# A nanobody against the strands and loops of a cyanobacterial Doc toxin

The nanobody covered a surface where several short strands of the target meet an exposed loop. The strands offered a patch of hydrophobic side chains with acidic residues along one edge, while the loop added polar groups and a positive charge. The target was the Doc toxin (death on curing protein) from Cyanophyceae, possibly one domain of it.

Target sequence: MSQVSWLESALSDIQRHIETLQKSAPDAVDEFAEVIIHAGNSLETFPKRYPVVRQNSVIRKMPVPFGKYGYCLYYVVSDDDVLILQVMHGRESSPY

Starting nanobody: EVQLVESGGGLVQAGGSLRLSCVASGIDFAGSILAWYRQPPGNERDWVATIIESFTVYADSVKGRFTVSRDNAKNTLYLQMNSLEPEDTATYYCWDEFTDIWGQGTLVTVSS

Backbone model:
Amino acid sequence: MSQVSWLESALSDIQRHIETLQKSAPDAVDEFAEVIIHAGNSLETFPKRYPVVRQNSVIRKMPVPFGKYGYCLYYVVSDDDVLILQVMHGRESSPY
Amino acid sequence: EVQLVESGGGLVQAGGSLRLSCVASGIDFAGSILAWYRQPPGNERDWVATIIESFTVYADSVKGRFTVSRDNAKNTLYLQMNSLEPEDTATYYCWDEFTDIWGQGTLVTVSS
């Protein structure tokens, strides 16, 4: 079972999305936070099930359904460790 | 201007050690995701190791023998290579994920 950690940038992304949702869909904020945290923690098992973003990268992309466009978690796997790097809205440009 | 410059390659006997350096300029080094790749003679470029802050990821073929590290004060990425084997012979490149910029490479030759 893998240990999941969140990089400071990923936590900052979550906060940024919460602030956006508080303005546009305040009733969805608690559910968003729960869905994102649960999705990231699910990588404790079978963390390599999602593909790398491109051939020369170790960064993997996990789609997370939420709302119309969803979100993506970008993460890396090393042995028994998972590090979540970014949380991006489906309409944002990929950081990688 | 983004620039990555590798150094430290050379000829070493099997079982030996080398430490490679990659000096970066023109990037936000502390915030970068940095990697080492290698290209054996006549082959394609293979991933070796990646470092994100202090989080490190290694290819299976080098795990336990190679260590990637960084010195943010010197804008330098390191690859410590121990227990070298002839199969480690390659040109070693550093790469910055954010800018997609490669260095020019440093040749490592491991003789039996």

All structures and binding outcomes described here came from computation, and none was measured. Numbering runs sequentially along each chain and follows no antibody scheme. A script chose the substitutions, all in the binder, and each step was compared with the baseline, the best design up to that point.

In the starting model, the binder's CDR2 lay across the strands, with Ile52 and Phe55 against the hydrophobic patch of target Val76, Leu83 and Leu85. Binder Trp47 and Thr50 met target Val58, while binder Tyr37 and Trp95 met Asn56 in the target's loop. From CDR3, Glu97 formed a salt bridge with target Arg54, and from CDR1, Ile33 touched target Tyr96.

## CDR2 and the rim of CDR3

Step 1 introduced Thr50→Glu, which was predicted to bind worse. The small threonine had rested against target Val58, and with glutamate the binder could not be placed reliably. A longer, charged side chain probably suited this nonpolar neighbour poorly. The starting design remained the baseline.

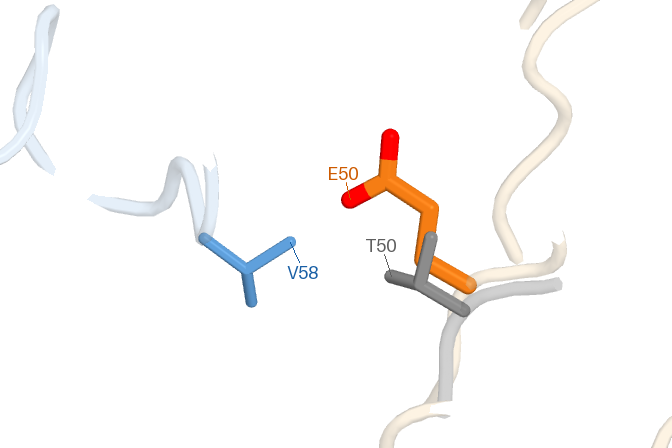
Thr50→Glu beside target Val58, with the old side chain in gray, the new one in orange and the target's residues in blue. Each close-up shows one of several predicted models, with close polar atoms joined by dashes; the text follows the consensus of the predictions, so the two can differ.

In step 2, Ile52→Tyr/Val57→Pro/Asp100→Val weakened predicted binding and was dropped. Ile52 had lain on the hydrophobic patch, Val57 had touched target Ser78, and Asp100 had only grazed target Asn56. The variant's position on the target was uncertain. Tyrosine may have crowded the patch, or proline may have distorted the CDR2 backbone, but the effects could not be separated.

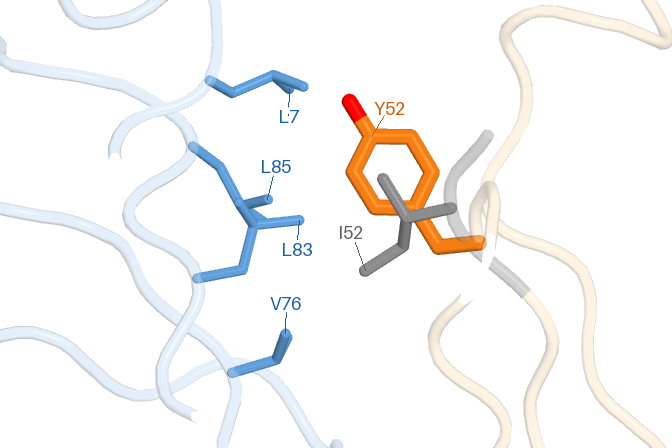
Ile52→Tyr with target Leu7, Val76, Leu83 and Leu85.

Step 3, Phe98→Asn, was predicted to bind better and became the baseline. The CDR3 phenylalanine had merely brushed target Pro95, and asparagine made no lasting contact, so the contacts did not explain the gain. Possibly a polar residue suited this peripheral position better than a large hydrophobic ring with little to cover.

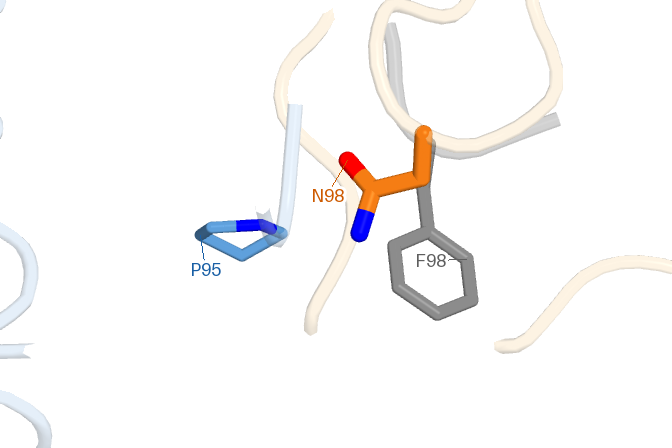
Phe98→Asn near target Pro95.

With Val57→Ile in step 4, predicted binding was stronger, and the substitution was carried forward. Valine had touched only target Ser78, whereas isoleucine kept that contact and also reached target Val58 and Val76. Its extra carbon probably filled space between the two valines, burying more nonpolar surface while preserving the branched shape next to the backbone.

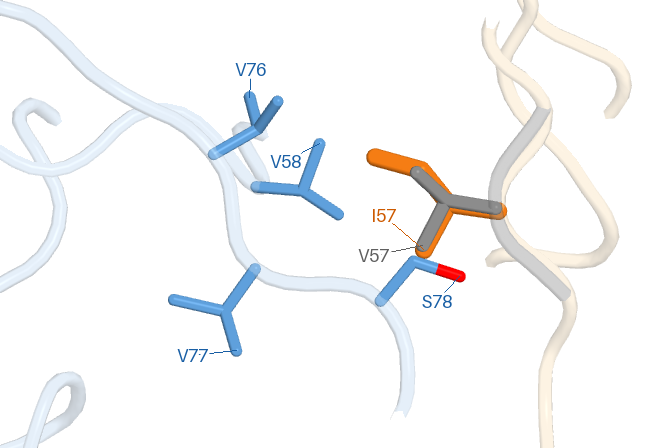
Val57→Ile among target Val58, Val76, Val77 and Ser78.

Thr56→Ser, in step 5, was predicted to bind worse and was not kept. The backbone of Thr56 had made a hydrogen bond to target Ser78, but serine retained only a glancing contact there. Because that bond came from the main chain, the effect was probably indirect: branched threonine favors an extended backbone and may have held this stretch of CDR2 in position.

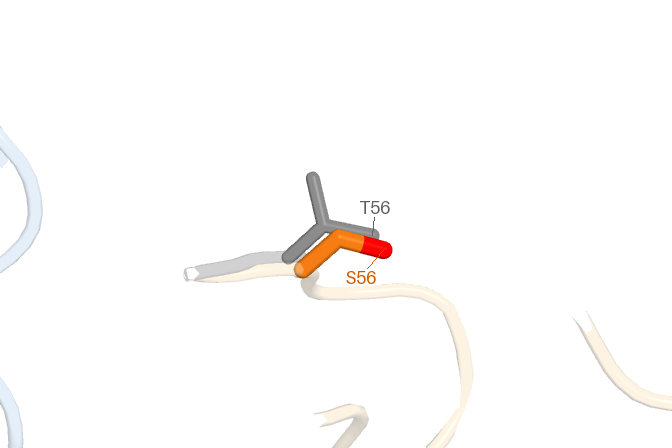
Thr56→Ser, with no target residue close enough to be drawn.

## The hydrophobic patch and the Arg54 loop

Step 6 combined Thr50→Arg/Glu53→Asp/Phe55→Gly, and predicted binding was far weaker. In the baseline, Thr50 met target Val58, Glu53 met target Leu7, and Phe55 spread over target Val76, Ser78, Asp81 and Leu83. No dependable arrangement emerged for the variant, which was discarded. Removing the ring and putting a bulky charge beside a valine were both plausible causes, though neither was isolated.

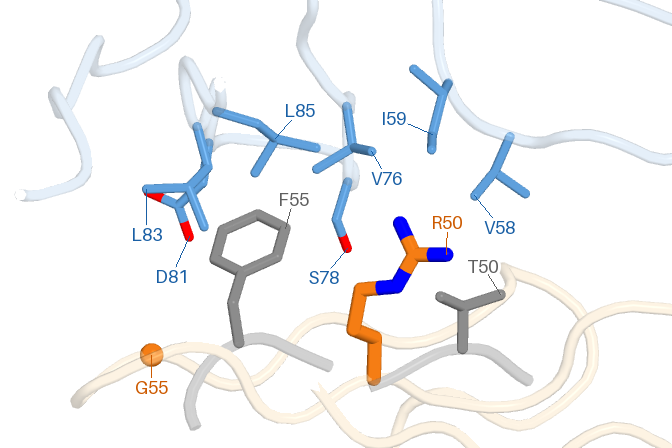
Thr50→Arg and Phe55→Gly with target Val58, Ile59, Val76, Ser78, Asp81, Leu83 and Leu85.

The variant in step 7, Ile52→Val/Phe55→Trp/Glu97→Gln, was predicted to bind much worse and was set aside. Residue 52 exchanged target Val76 for Leu7 and Leu83 while staying on Leu85. Tryptophan kept target Leu83 and reached Ser5, but gave up Val76, Ser78 and Asp81. The backbone hydrogen bond from binder Thr56 to target Ser78 also disappeared.

In CDR3, glutamine still lay against target Ile59 and Tyr96, but without a charge it lost the salt bridge to Arg54. The rearranged CDR2 contacts and the missing ion pair may each have contributed.

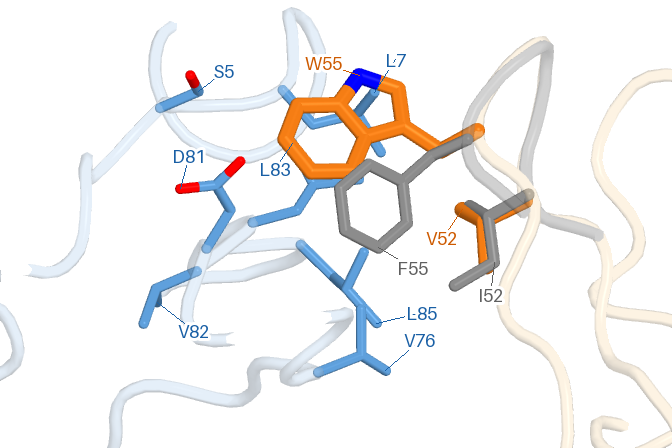
Phe55→Trp and Ile52→Val with target Ser5, Leu7, Val76, Asp81, Val82, Leu83 and Leu85.

Predicted binding fell sharply in step 8, with Ile33→Leu/Thr56→Val/Glu97→Pro, so the baseline stood. The original residues had supplied a contact with target Tyr96, the backbone hydrogen bond to target Ser78 and the salt bridge to target Arg54, respectively. The variant could not be positioned with any certainty. Proline cannot pair with arginine and may also have bent CDR3, although its share of the loss was unknown.

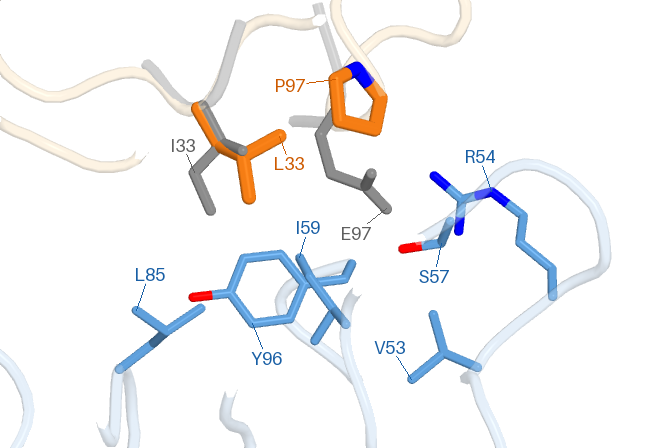
Glu97→Pro and Ile33→Leu near target Arg54, Ser57, Ile59 and Tyr96, with the variant laid onto the earlier design's pose.

Step 9, Ser54→Thr, left predicted binding about the same and was not adopted. Neither side chain made a persistent contact with the target, so the added methyl group apparently had nothing to engage at this CDR2 position.

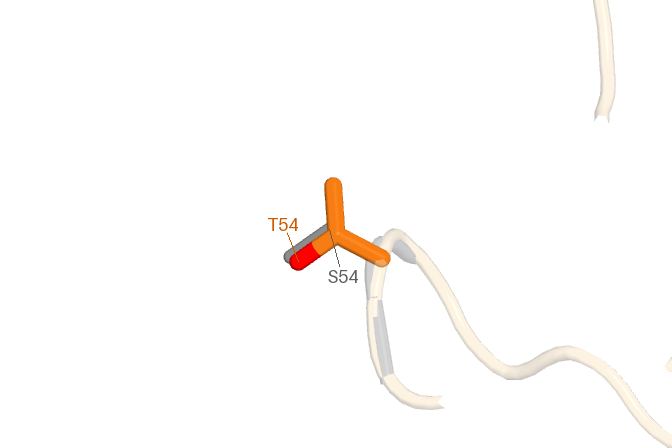
Ser54→Thr, with no target residue near enough to be shown.

In step 10, Ile57→Leu/Glu97→Ile/Thr99→Asn was predicted to bind far worse and was rejected. Ile57 had fitted against target Val58, Val76 and Ser78, Glu97 had paired with target Arg54, and Thr99 had no regular partner. The model of the new complex was unreliable. Leucine changed the branching of a well-fitted side chain and isoleucine removed a charge, and this step could not distinguish their effects.

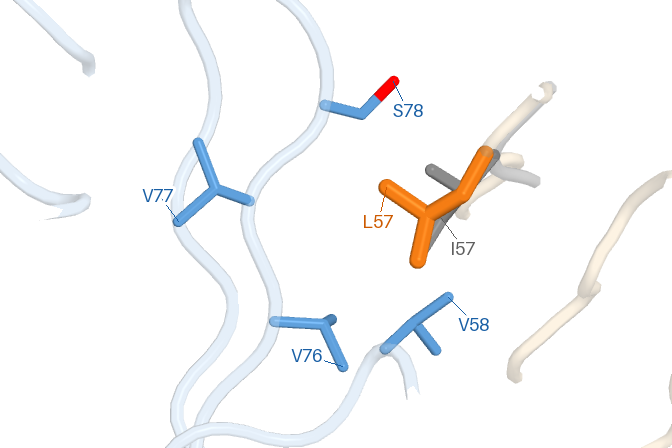
Ile57→Leu with target Val58, Val76, Val77 and Ser78.

Thr50→Leu/Glu53→Leu/Asn98→Lys followed in step 11, gave much weaker predicted binding and was not retained. Thr50 and Glu53 had touched target Val58 and Leu7, respectively, while Asn98 had been free of the target. No trustworthy placement was found. Glutamate, arginine and leucine at position 50 had all now appeared in poorer designs, which hinted at limited room there, though only glutamate was tested alone.

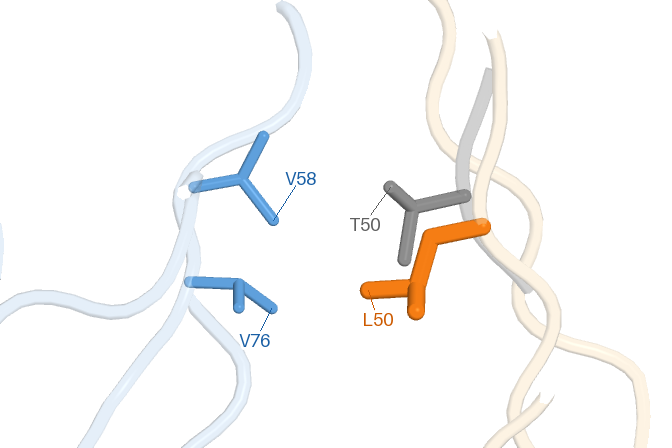
Thr50→Leu near target Val58 and Val76.

## CDR3 beside the target's C-terminus

Asn98→Arg made no clear difference to predicted binding in step 12, and asparagine stayed. The longer arginine reached target Pro95 and Tyr96 but only skimmed them. That two such different polar residues fared alike suggested a tolerant position on the rim of the interface.

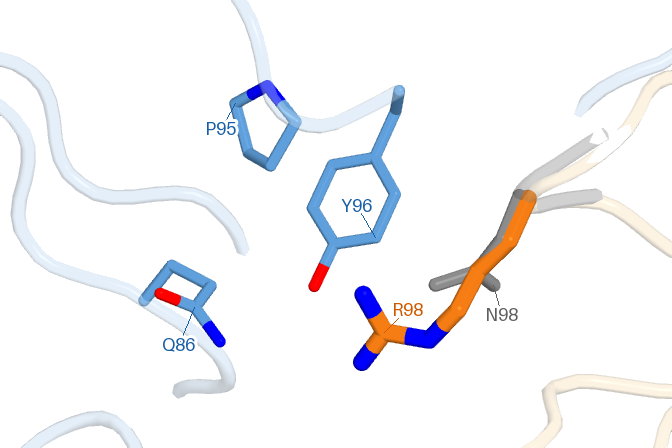
Asn98→Arg near target Gln86, Pro95 and Tyr96.

Step 13 tested Glu97→Ile alone, and the design was predicted to bind far worse, leaving the baseline unchanged. Glutamate had lain against target Ile59 and Tyr96 while forming its salt bridge with Arg54. With isoleucine, the binder had no well-defined position. A hydrophobic side chain might have suited the first two neighbours, but it offered arginine no partner.

This substitution was therefore enough to account for a loss like that in step 10. Together with the glutamine and proline variants, it pointed to the negative charge as the likely requirement.

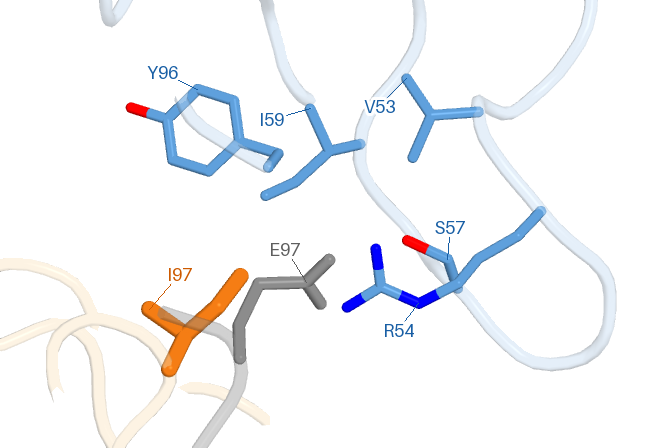
Glu97→Ile with target Val53, Arg54, Ser57, Ile59 and Tyr96.

## CDR2 across the target's strands

In step 14, Ile52→Ser/Ser54→Thr/Thr99→Asn was predicted to bind better, and all three substitutions entered the baseline. Ile52 had touched target Val76 and Leu85, whereas serine made no sustained contact. Thr54 lightly brushed target Leu7, and residue 99 stayed clear of the target.

The binder also shifted on the surface. Its Phe55 left target Ser78 and Asp81 and gained Ile59 and Leu85, while keeping Val76. Binder Tyr58 gained a backbone hydrogen bond to target Ser78, and binder Glu53 lost its contact with target Leu7. Shrinking residue 52 may have let the phenylalanine ring move into more hydrophobic surroundings. Ser54→Thr had been neutral alone, but the other two substitutions were never isolated, so the credit belonged to the combination.

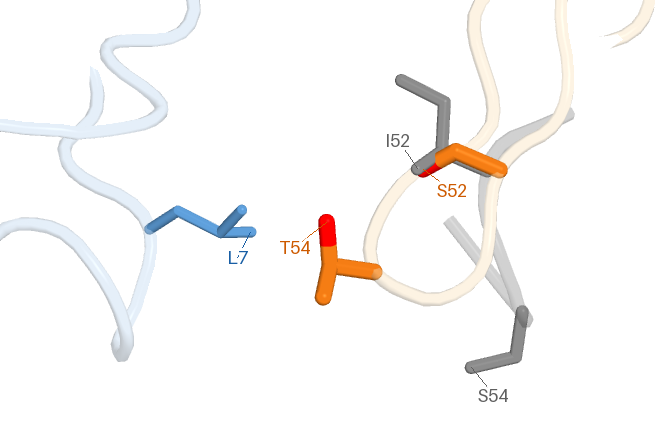
Ile52→Ser and Ser54→Thr near target Leu7, with the old binder laid onto the new pose.

Ile57→Arg, in step 15, made predicted binding far weaker and was dropped. In the shifted complex, isoleucine had lain along target Val76, Val77 and Ser78, and the arginine variant could not be placed convincingly. Although acidic target residues were nearby, a long, charged side chain was probably a poor replacement for a compact hydrophobic one against this strand.

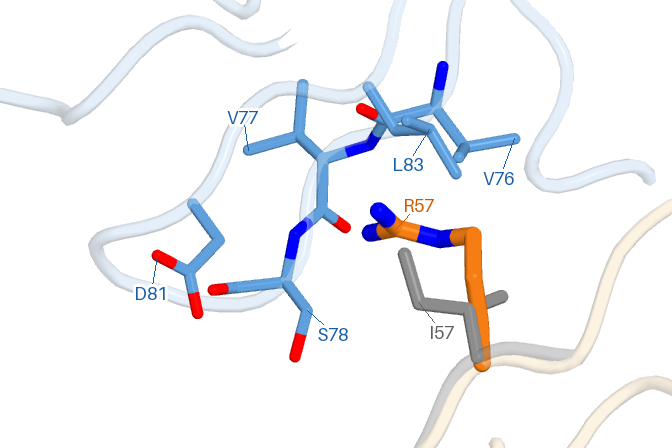
Ile57→Arg with target Val76, Val77, Ser78, Asp81 and Leu83, the variant laid onto the earlier design's pose.

Step 16, Phe55→Thr, was predicted to bind much worse, and phenylalanine was retained. The ring had spanned target Ile59, Val76 and Leu85, while threonine left the binder's placement in doubt. It was probably too small and too polar to cover that patch.

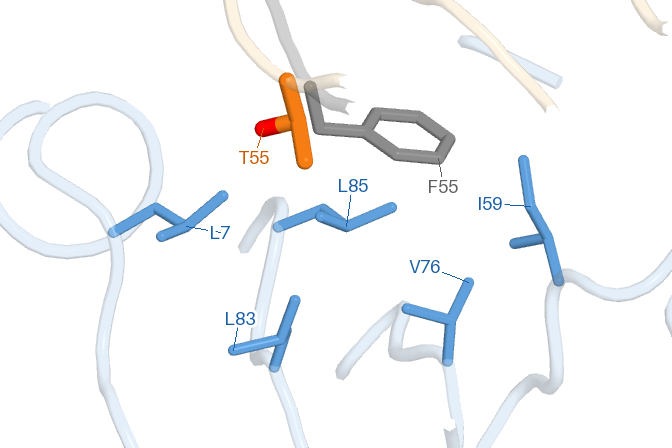
Phe55→Thr with target Leu7, Ile59, Val76, Leu83 and Leu85.

With Phe55→His in step 17, predicted binding was far weaker, and the baseline held. No credible arrangement replaced phenylalanine's contacts with target Ile59, Val76 and Leu85. Histidine kept a flat ring, but its nitrogens would have found no hydrogen-bond partners among those side chains, which suggested that ring shape alone was insufficient.

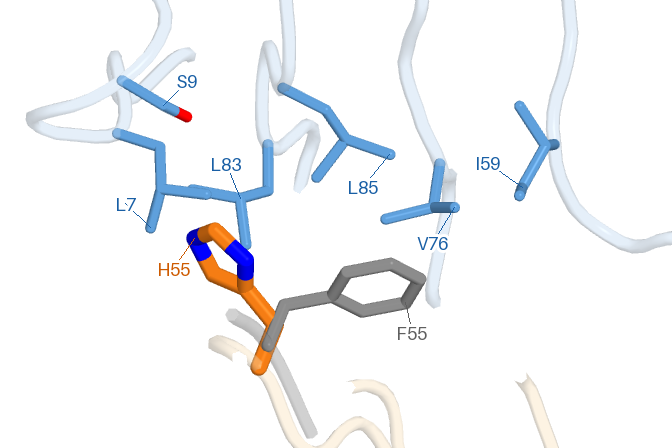
Phe55→His with target Leu7, Ile59, Val76, Leu83 and Leu85, the variant laid onto the earlier design's pose.

Phe55→Arg was predicted to bind far worse in step 18 and was discarded. The modelled complex was again uncertain. Arginine had ample length to reach the target residues that phenylalanine had covered, but burying its positive charge among them was likely to be costly.

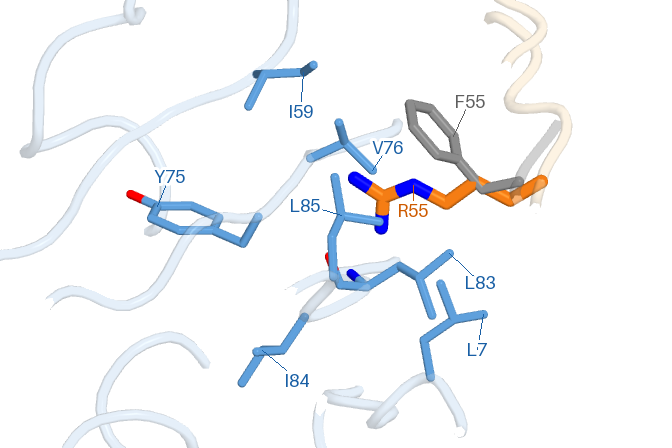
Phe55→Arg with target Leu7, Ile59, Val76, Leu83 and Leu85, the variant laid onto the earlier design's pose.

Step 19, Phe55→Glu, brought a large drop in predicted binding and was not kept. In place of the ring's fit against target Ile59, Val76 and Leu85, there was no reliable binding position. Since both signs of charge had fared badly, as had two uncharged polar residues, the likeliest explanation was that the patch needed a sizeable nonpolar partner.

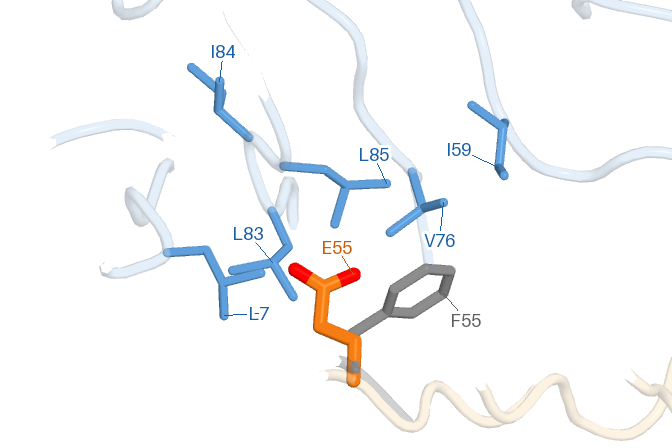
Phe55→Glu with target Leu7, Ile59, Val76, Leu83 and Leu85, the variant laid onto the earlier design's pose.

## The whole interface

The best design overall came from step 14 and carried Ile52→Ser/Ser54→Thr/Val57→Ile/Phe98→Asn/Thr99→Asn. It was predicted to bind far better than the starting nanobody, and its interface was modelled with confidence.

Final nanobody: EVQLVESGGGLVQAGGSLRLSCVASGIDFAGSILAWYRQPPGNERDWVATISETFTIYADSVKGRFTVSRDNAKNTLYLQMNSLEPEDTATYYCWDENNDIWGQGTLVTVSS

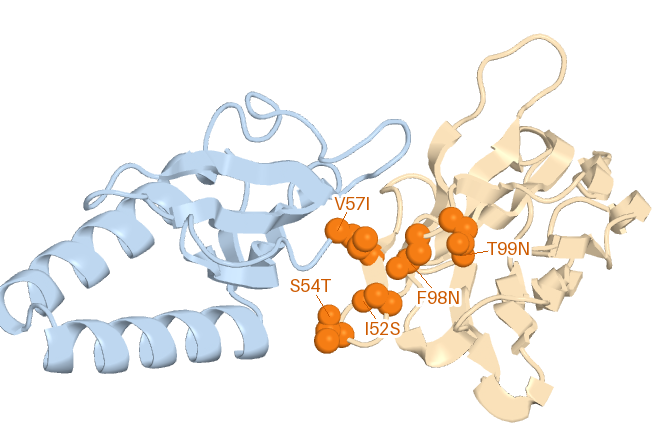
The whole final complex, with the target in pale blue, the binder in pale orange and the side chains that differ from the start as orange spheres.

Several of its contacts came from binder residues that were never varied, so their importance remained untested. Tyr37 hydrogen-bonded to the backbone of target Asn56, a residue that Trp95 and Trp102 also touched, and Trp47 lay against target Val58. At the acidic edge, binder Lys63 formed a salt bridge with target Asp81, while binder Asp60 sat close to the like charge of target Asp79.

The predictions favored a binder that brought hydrophobic side chains to the target's strands and a negative charge to its loop. The clearest preferences were phenylalanine at binder position 55, over target Ile59, Val76 and Leu85; isoleucine at 57, along target Val76 to Ser78; and glutamate at 97, paired with target Arg54. They also favored keeping the small Thr50 beside target Val58, threonine over serine at 56, and a CDR2 backbone able to hydrogen-bond to target Ser78. A polar residue suited position 98, and a small one at 52 was part of the best combination. They argued against polar or charged residues at 55, arginine at 57, a long charged side chain at 50, and any substitution that left target Arg54 without its acidic partner.